Designing a nanobody against an Archangium DUF2378 family protein

The surface this nanobody covers on its target, a DUF2378 family protein from Archangium, is mostly helical, with nonpolar side chains bordered by polar and charged ones.

Target sequence: MPPPREPLVYDVTVEAMFSRALKGRLSPRLKTRVKEAGIDLDAKLKPSYPREVWLRTMRLVVADLYQGVPEERAWFELGERMVDSFSETLMGPAIVGILKLLGPKRALGRMSQTFQHANNYMQSKLEELGPGRFMLWVNEVGISPHFIAGTVSATLRISGATNPRVELSEFDGHQCTYAIFF

Starting nanobody: QVQLQESGGGLVQAGGSLRLSCAASGRTFSILAMGWFRQAPGKEREFVAAILWINGSTYDADSVKGRFAISRDNAKNTVYLQMNSLKPEDTAVYYCAASEDVLYLGSERIYDYWGQGTQVTVSS

Numbering runs sequentially along each chain rather than by an antibody scheme. All structures and outcomes here are computer predictions, not measurements. Each step edits the nanobody and is judged against the incumbent, the best design so far.

What happens with leucine 52 to serine, leucine 103 to lysine and arginine 109 to serine? The result is a large predicted loss, and the starting design stays. Binder Leu52 in CDR2 originally rests on target Ala94, Ile95 and Ile98, while in CDR3, Leu103 meets target Phe86 and Arg109 meets target Tyr10. The variant cannot be placed reliably, but polar side chains probably suit the two greasy sites poorly.

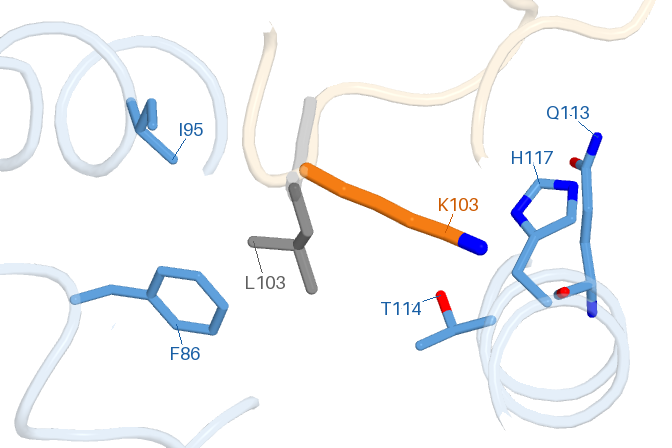
Leucine 103 to lysine, overlaid on the earlier pose near target Phe86, Ile95 and Thr114, with the old side chain gray, the new one orange and the target blue. Dashes in these pictures mark polar contacts in a single prediction; the discussion ignores those that don't recur across predictions.

How about tyrosine 59 to valine with leucine 103 to tyrosine? Predicted binding is improved, making this the incumbent. Val59 in CDR2 still touches target Met91. Tyr103 keeps target Phe86 and reaches Thr114, to which binder Asp101 now hydrogen bonds. An aromatic ring may fill this space better, though either edit could be responsible.

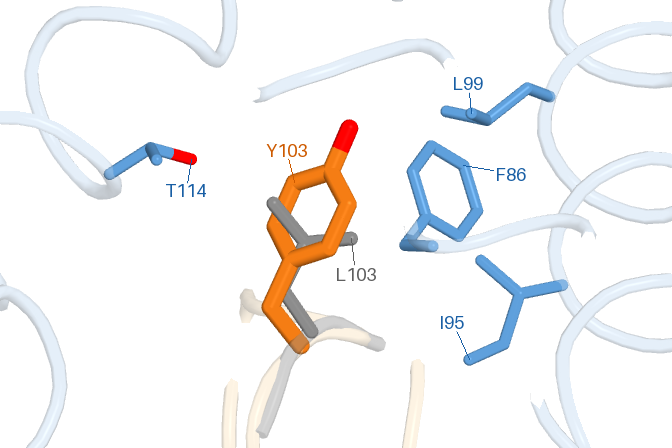
Leucine 103 to tyrosine beside target Phe86, Ile95, Leu99 and Thr114.

What follows from serine 57 to leucine and aspartate 101 to threonine? Computed binding goes down, so both are dropped. Leu57 in CDR2 adds target Ala94 to its Met91 contact, but binder Leu52 loses target Ile95. Thr101 lacks the aspartate's hydrogen bonds to target Thr114 and His117, another possible cost.

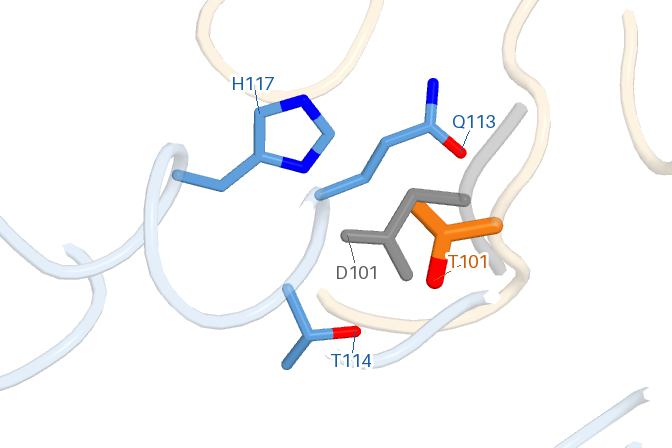
Aspartate 101 to threonine near target Gln113, Thr114 and His117.

Where do leucine 52 to tyrosine and threonine 58 to alanine lead? They bring a predicted gain and are carried forward. Tyr52 lies across target Met91, Ala94 and Ile98, reaching Ile98 in place of Ile95, which binder Tyr103 picks up. The broad ring plausibly suits this nonpolar helix face. Position 58 only grazes target Met91 before and after, and binder Asn55 loses a hydrogen bond to the target's Ala94 backbone.

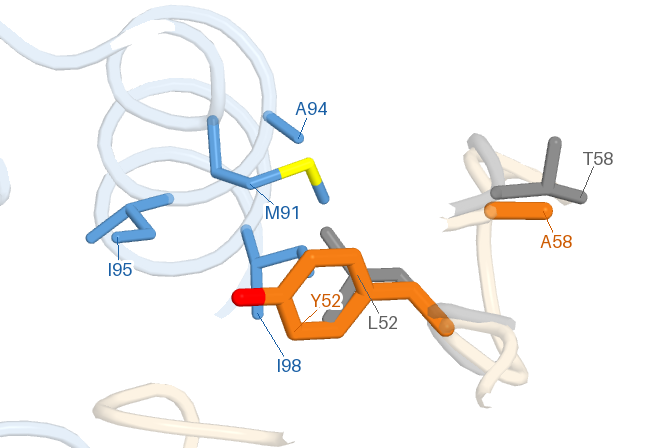
Leucine 52 to tyrosine and threonine 58 to alanine, with target Met91, Ala94, Ile95 and Ile98.

What about tyrosine 52 to valine and tyrosine 103 to phenylalanine? The modelled interface deteriorates, and both tyrosines stay. The shorter Val52 no longer reaches target Met91. Phe103 holds target Phe86 and Ile95 but, without the hydroxyl, loses Thr114. Either shortfall could matter.

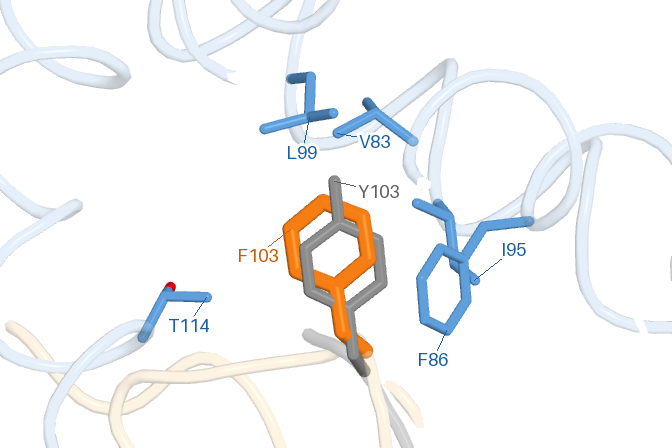
Tyrosine 103 to phenylalanine among target Phe86, Ile95, Leu99 and Thr114.

How does the design fare with tyrosine 52 to leucine and arginine 109 to glycine? It is expected to be a much weaker binder and is set aside. Leu52 regains its earlier contacts. Glycine, however, gives up the arginine's contact with target Tyr10, its salt bridge to Asp11 and its hydrogen bond to the Pro47 backbone. Since leucine was tolerated earlier, the missing arginine is the likelier cause.

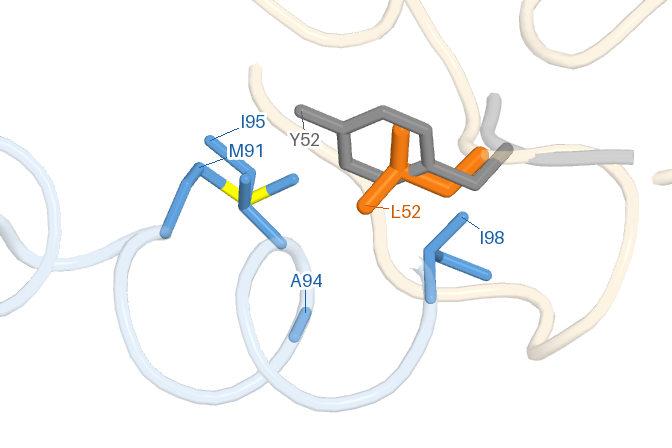
Tyrosine 52 to leucine against target Met91, Ala94, Ile95 and Ile98.

What comes of tyrosine 103 to tryptophan and serine 107 to tyrosine? Predicted binding is reduced, so the incumbent stands. Trp103 adds target Leu99. Tyr107 in CDR3, where serine only skims target Val12, contacts Asp11 and Val12 and hydrogen bonds to Glu15. Binder Asp112 replaces Glu100 in bonding to target Gln113. These richer contacts do not explain the loss.

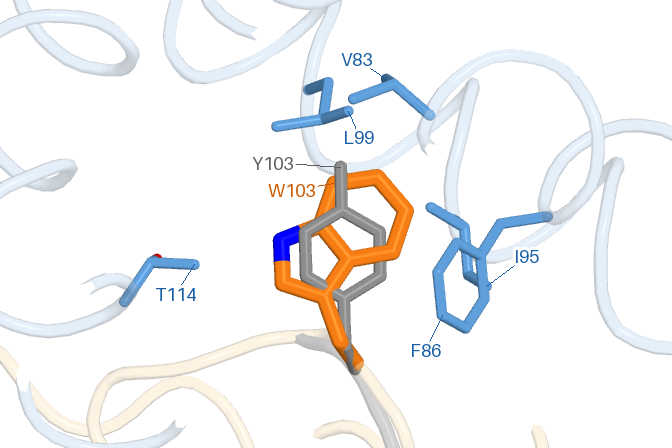
Tyrosine 103 to tryptophan among target Phe86, Ile95, Leu99 and Thr114.

And serine 99 to asparagine with arginine 109 to glutamate? Computed binding falls sharply, and neither is kept. No trustworthy placement emerges. Ser99 in CDR3 hardly meets target His117 to begin with, whereas Glu109 would bring a negative charge toward target Asp11, probably turning attraction into repulsion.

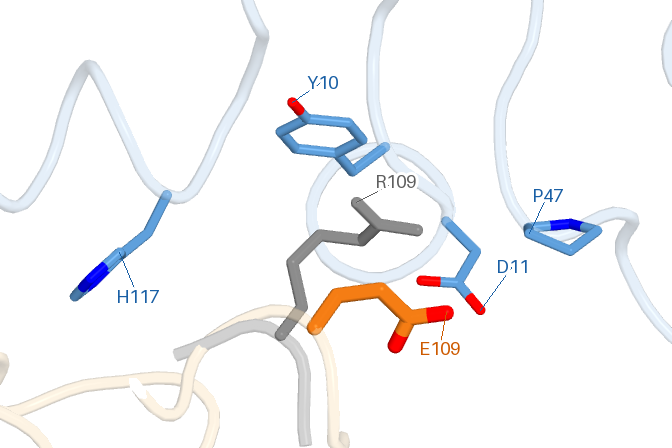
Arginine 109 to glutamate with target Tyr10, Asp11, Pro47 and His117.

What do serine 30 to tryptophan, leucine 32 to valine and arginine 109 to tyrosine do? They produce a large predicted loss and are discarded. In the incumbent's CDR1, the Ser30 backbone hydrogen bonds to target Arg110, and Leu32 touches target Leu102 and Arg110. The variant's position is too uncertain to read contacts, but tyrosine cannot supply a salt bridge to target Asp11.

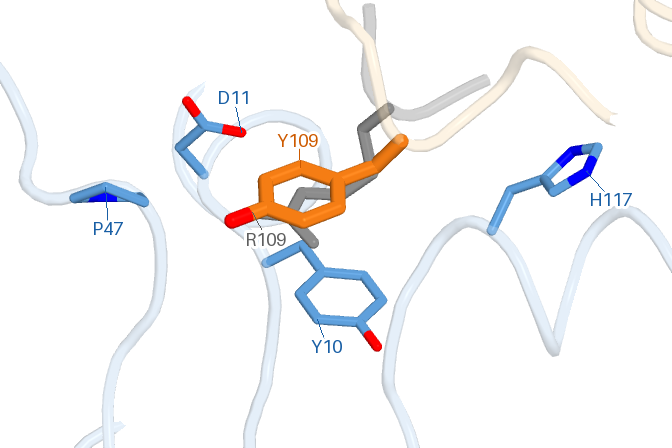
Arginine 109 to tyrosine with target Tyr10, Asp11, Pro47 and His117.

What if serine 30 to tryptophan comes with serine 99 to aspartate? The modelled interface deteriorates badly, leaving the incumbent in place. Trp30 keeps the backbone bond and leans on target Arg110, while Asp99 remains marginal to target His117. Binder Glu100 loses its hydrogen bond to target Gln113, but that hardly explains so large a drop.

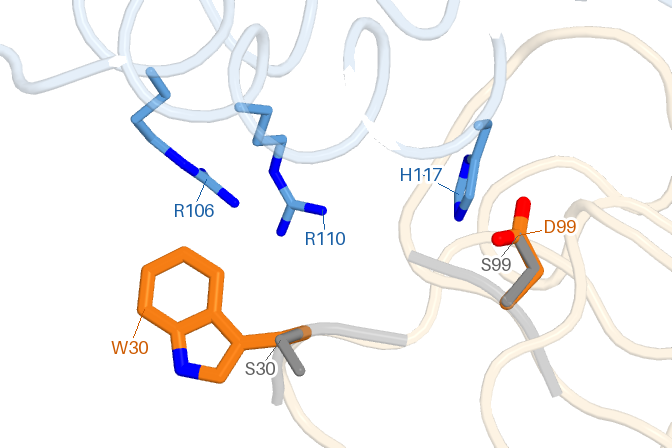
Serine 30 to tryptophan and serine 99 to aspartate, with target Arg106, Arg110 and His117.

How do valine 59 to leucine and tyrosine 104 to phenylalanine compare? This variant is expected to be a stronger binder and becomes the incumbent. Leu59 touches target Met91 more lightly than valine. Phe104 in CDR3 keeps the tyrosine's contacts with target Val12, Ala16 and Phe86. Nothing new appears, though removing a hydroxyl from these nonpolar surroundings may help.

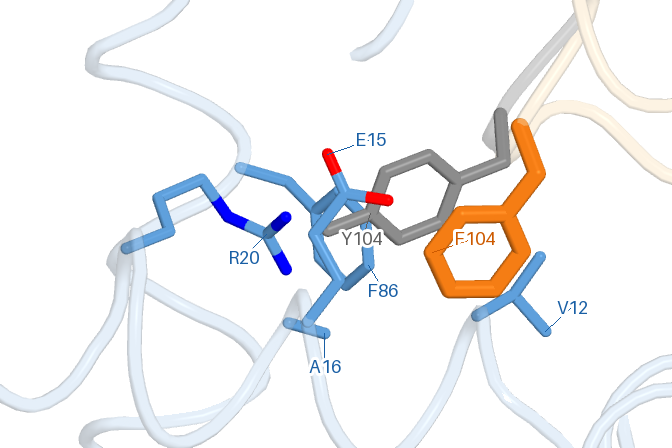
Tyrosine 104 to phenylalanine beside target Val12, Ala16 and Phe86.

What is the effect of serine 30 to asparagine and serine 107 to leucine? There is a predicted loss, so both serines remain. Asn30 hydrogen bonds to and rests against target Arg110, and Leu107 settles on target Val12. Yet binder Arg109 loses its bond to the target's Pro47 backbone, which may outweigh the additions.

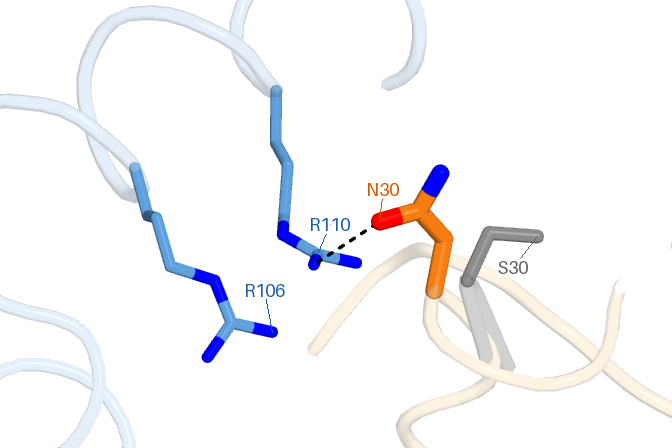
Serine 30 to asparagine near target Arg106 and Arg110.

What happens with leucine 32 to phenylalanine and isoleucine 110 to glutamine? Predicted binding is greatly reduced, and the pair is dropped. Phe32 extends from target Arg110 to Ile98 and Leu102. In CDR3, Gln110 still lies against target His117, but its hydrogen bond no longer comes from the backbone. Binder Arg109 again loses its bond to target Pro47, suggesting that the loop has shifted.

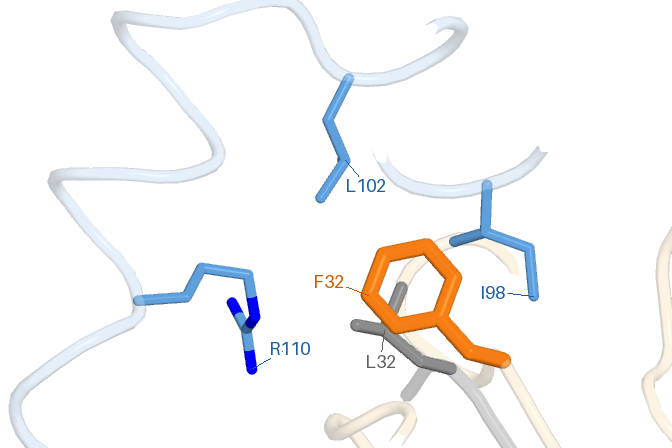
Leucine 32 to phenylalanine beside target Ile98, Leu102 and Arg110.

How about serine 30 to glutamate with aspartate 101 to threonine? Predicted binding is essentially unchanged, and the incumbent stays. Glu30 loses the backbone bond to target Arg110 and forms no salt bridge, although binder Glu100 gains a backbone bond there. Thr101 trades hydrogen bonds to target Thr114 and His117 for contact with Gln113 and His117. The aspartate therefore seems replaceable, at least in this combination.

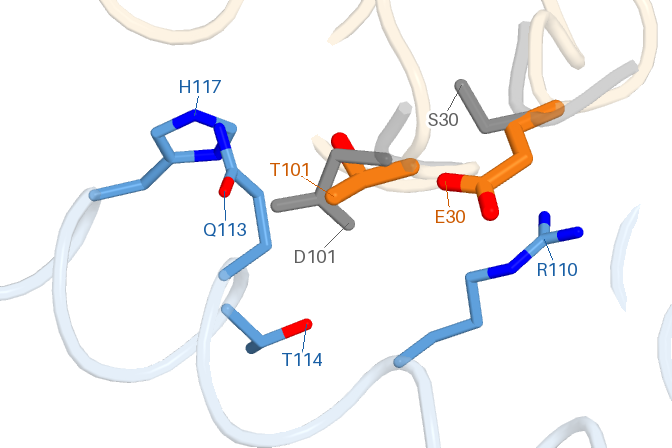
Aspartate 101 to threonine and serine 30 to glutamate, with target Arg110, Gln113, Thr114 and His117.

Where do leucine 32 to isoleucine, isoleucine 54 to leucine and serine 57 to glycine lead? Computed binding goes up, and all three join the incumbent. Ile32 touches target Leu102 as well as Arg110. Leu54 in CDR2 eases away from target Leu101, and position 57 stays peripheral. Binder Asn55 recovers its bond to the target's Ala94 backbone, and binder Val102 reaches target Leu99. The loops may be seating better, though no single edit can be credited.

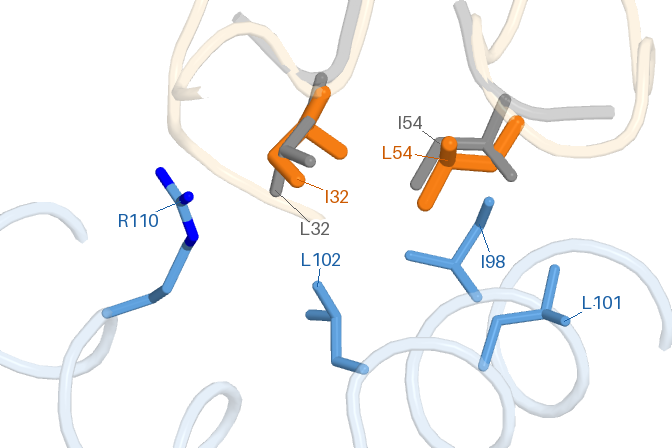
Leucine 32 to isoleucine and isoleucine 54 to leucine, with target Ile98, Leu101, Leu102 and Arg110.

What follows from asparagine 55 to aspartate and arginine 109 to glycine? The predicted loss is large, and neither is kept. Asp55 leaves target Ala94 and Ile98 for Leu101, perhaps because a carboxylate cannot donate a hydrogen bond to a backbone carbonyl. Gly109 again abandons target Tyr10, Asp11 and Pro47, so the aspartate's share is uncertain.

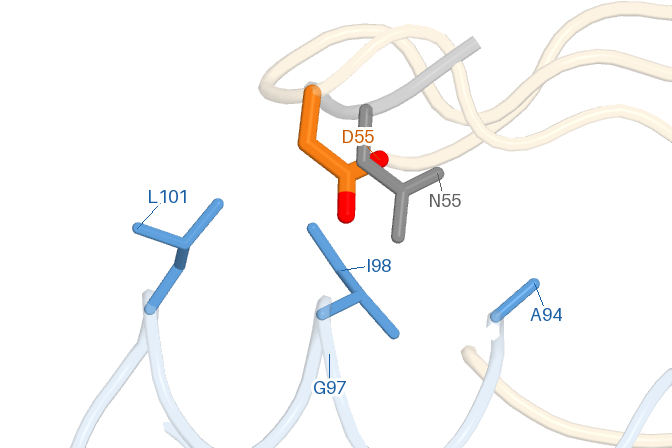
Asparagine 55 to aspartate near target Ala94, Gly97, Ile98 and Leu101.

The best design overall is the incumbent that gained Ile32, Leu54 and Gly57. It also carries Tyr52, Ala58, Leu59, Tyr103 and Phe104, and is predicted to bind far better than the start, with a confidently modelled interface.

Final nanobody: QVQLQESGGGLVQAGGSLRLSCAASGRTFSIIAMGWFRQAPGKEREFVAAIYWLNGGALDADSVKGRFAISRDNAKNTVYLQMNSLKPEDTAVYYCAASEDVYFLGSERIYDYWGQGTQVTVSS

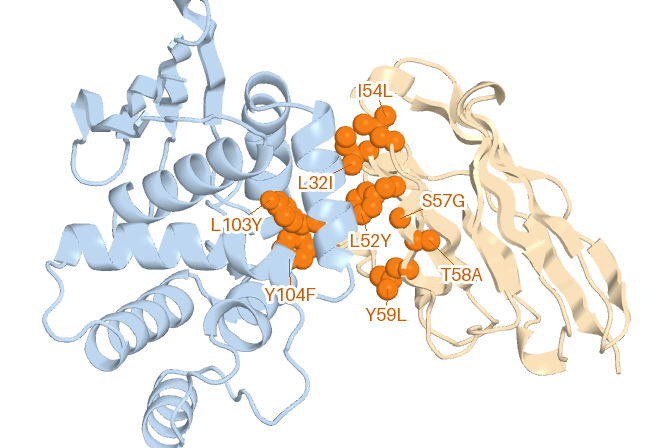
The final complex, with the target pale blue, the binder pale orange and side chains that differ from the start as orange spheres.

The predictions favor a binder that covers the target's nonpolar patch with aromatic rings: Tyr52 over target Met91, Ala94, Ile95 and Ile98, Tyr103 against target Phe86 and Ile95, and Phe104 against target Val12, Ala16 and Phe86. Aliphatic side chains at binder positions 32, 59, 102 and 110 complete the packing. At the edges, they favor binder Arg109 facing target Tyr10, Asp11 and Pro47, Asn55 bonding to the target's Ala94 backbone, and, less strictly, Asp101 at target Thr114 and His117.

The predictions argue most consistently against replacing Arg109, since every variant lacking it fares far worse, although each carries other edits too. They also discourage lysine at binder position 103, serine or valine at 52, and added bulk at 30, 32 or 107, where extra contacts bring no predicted gain.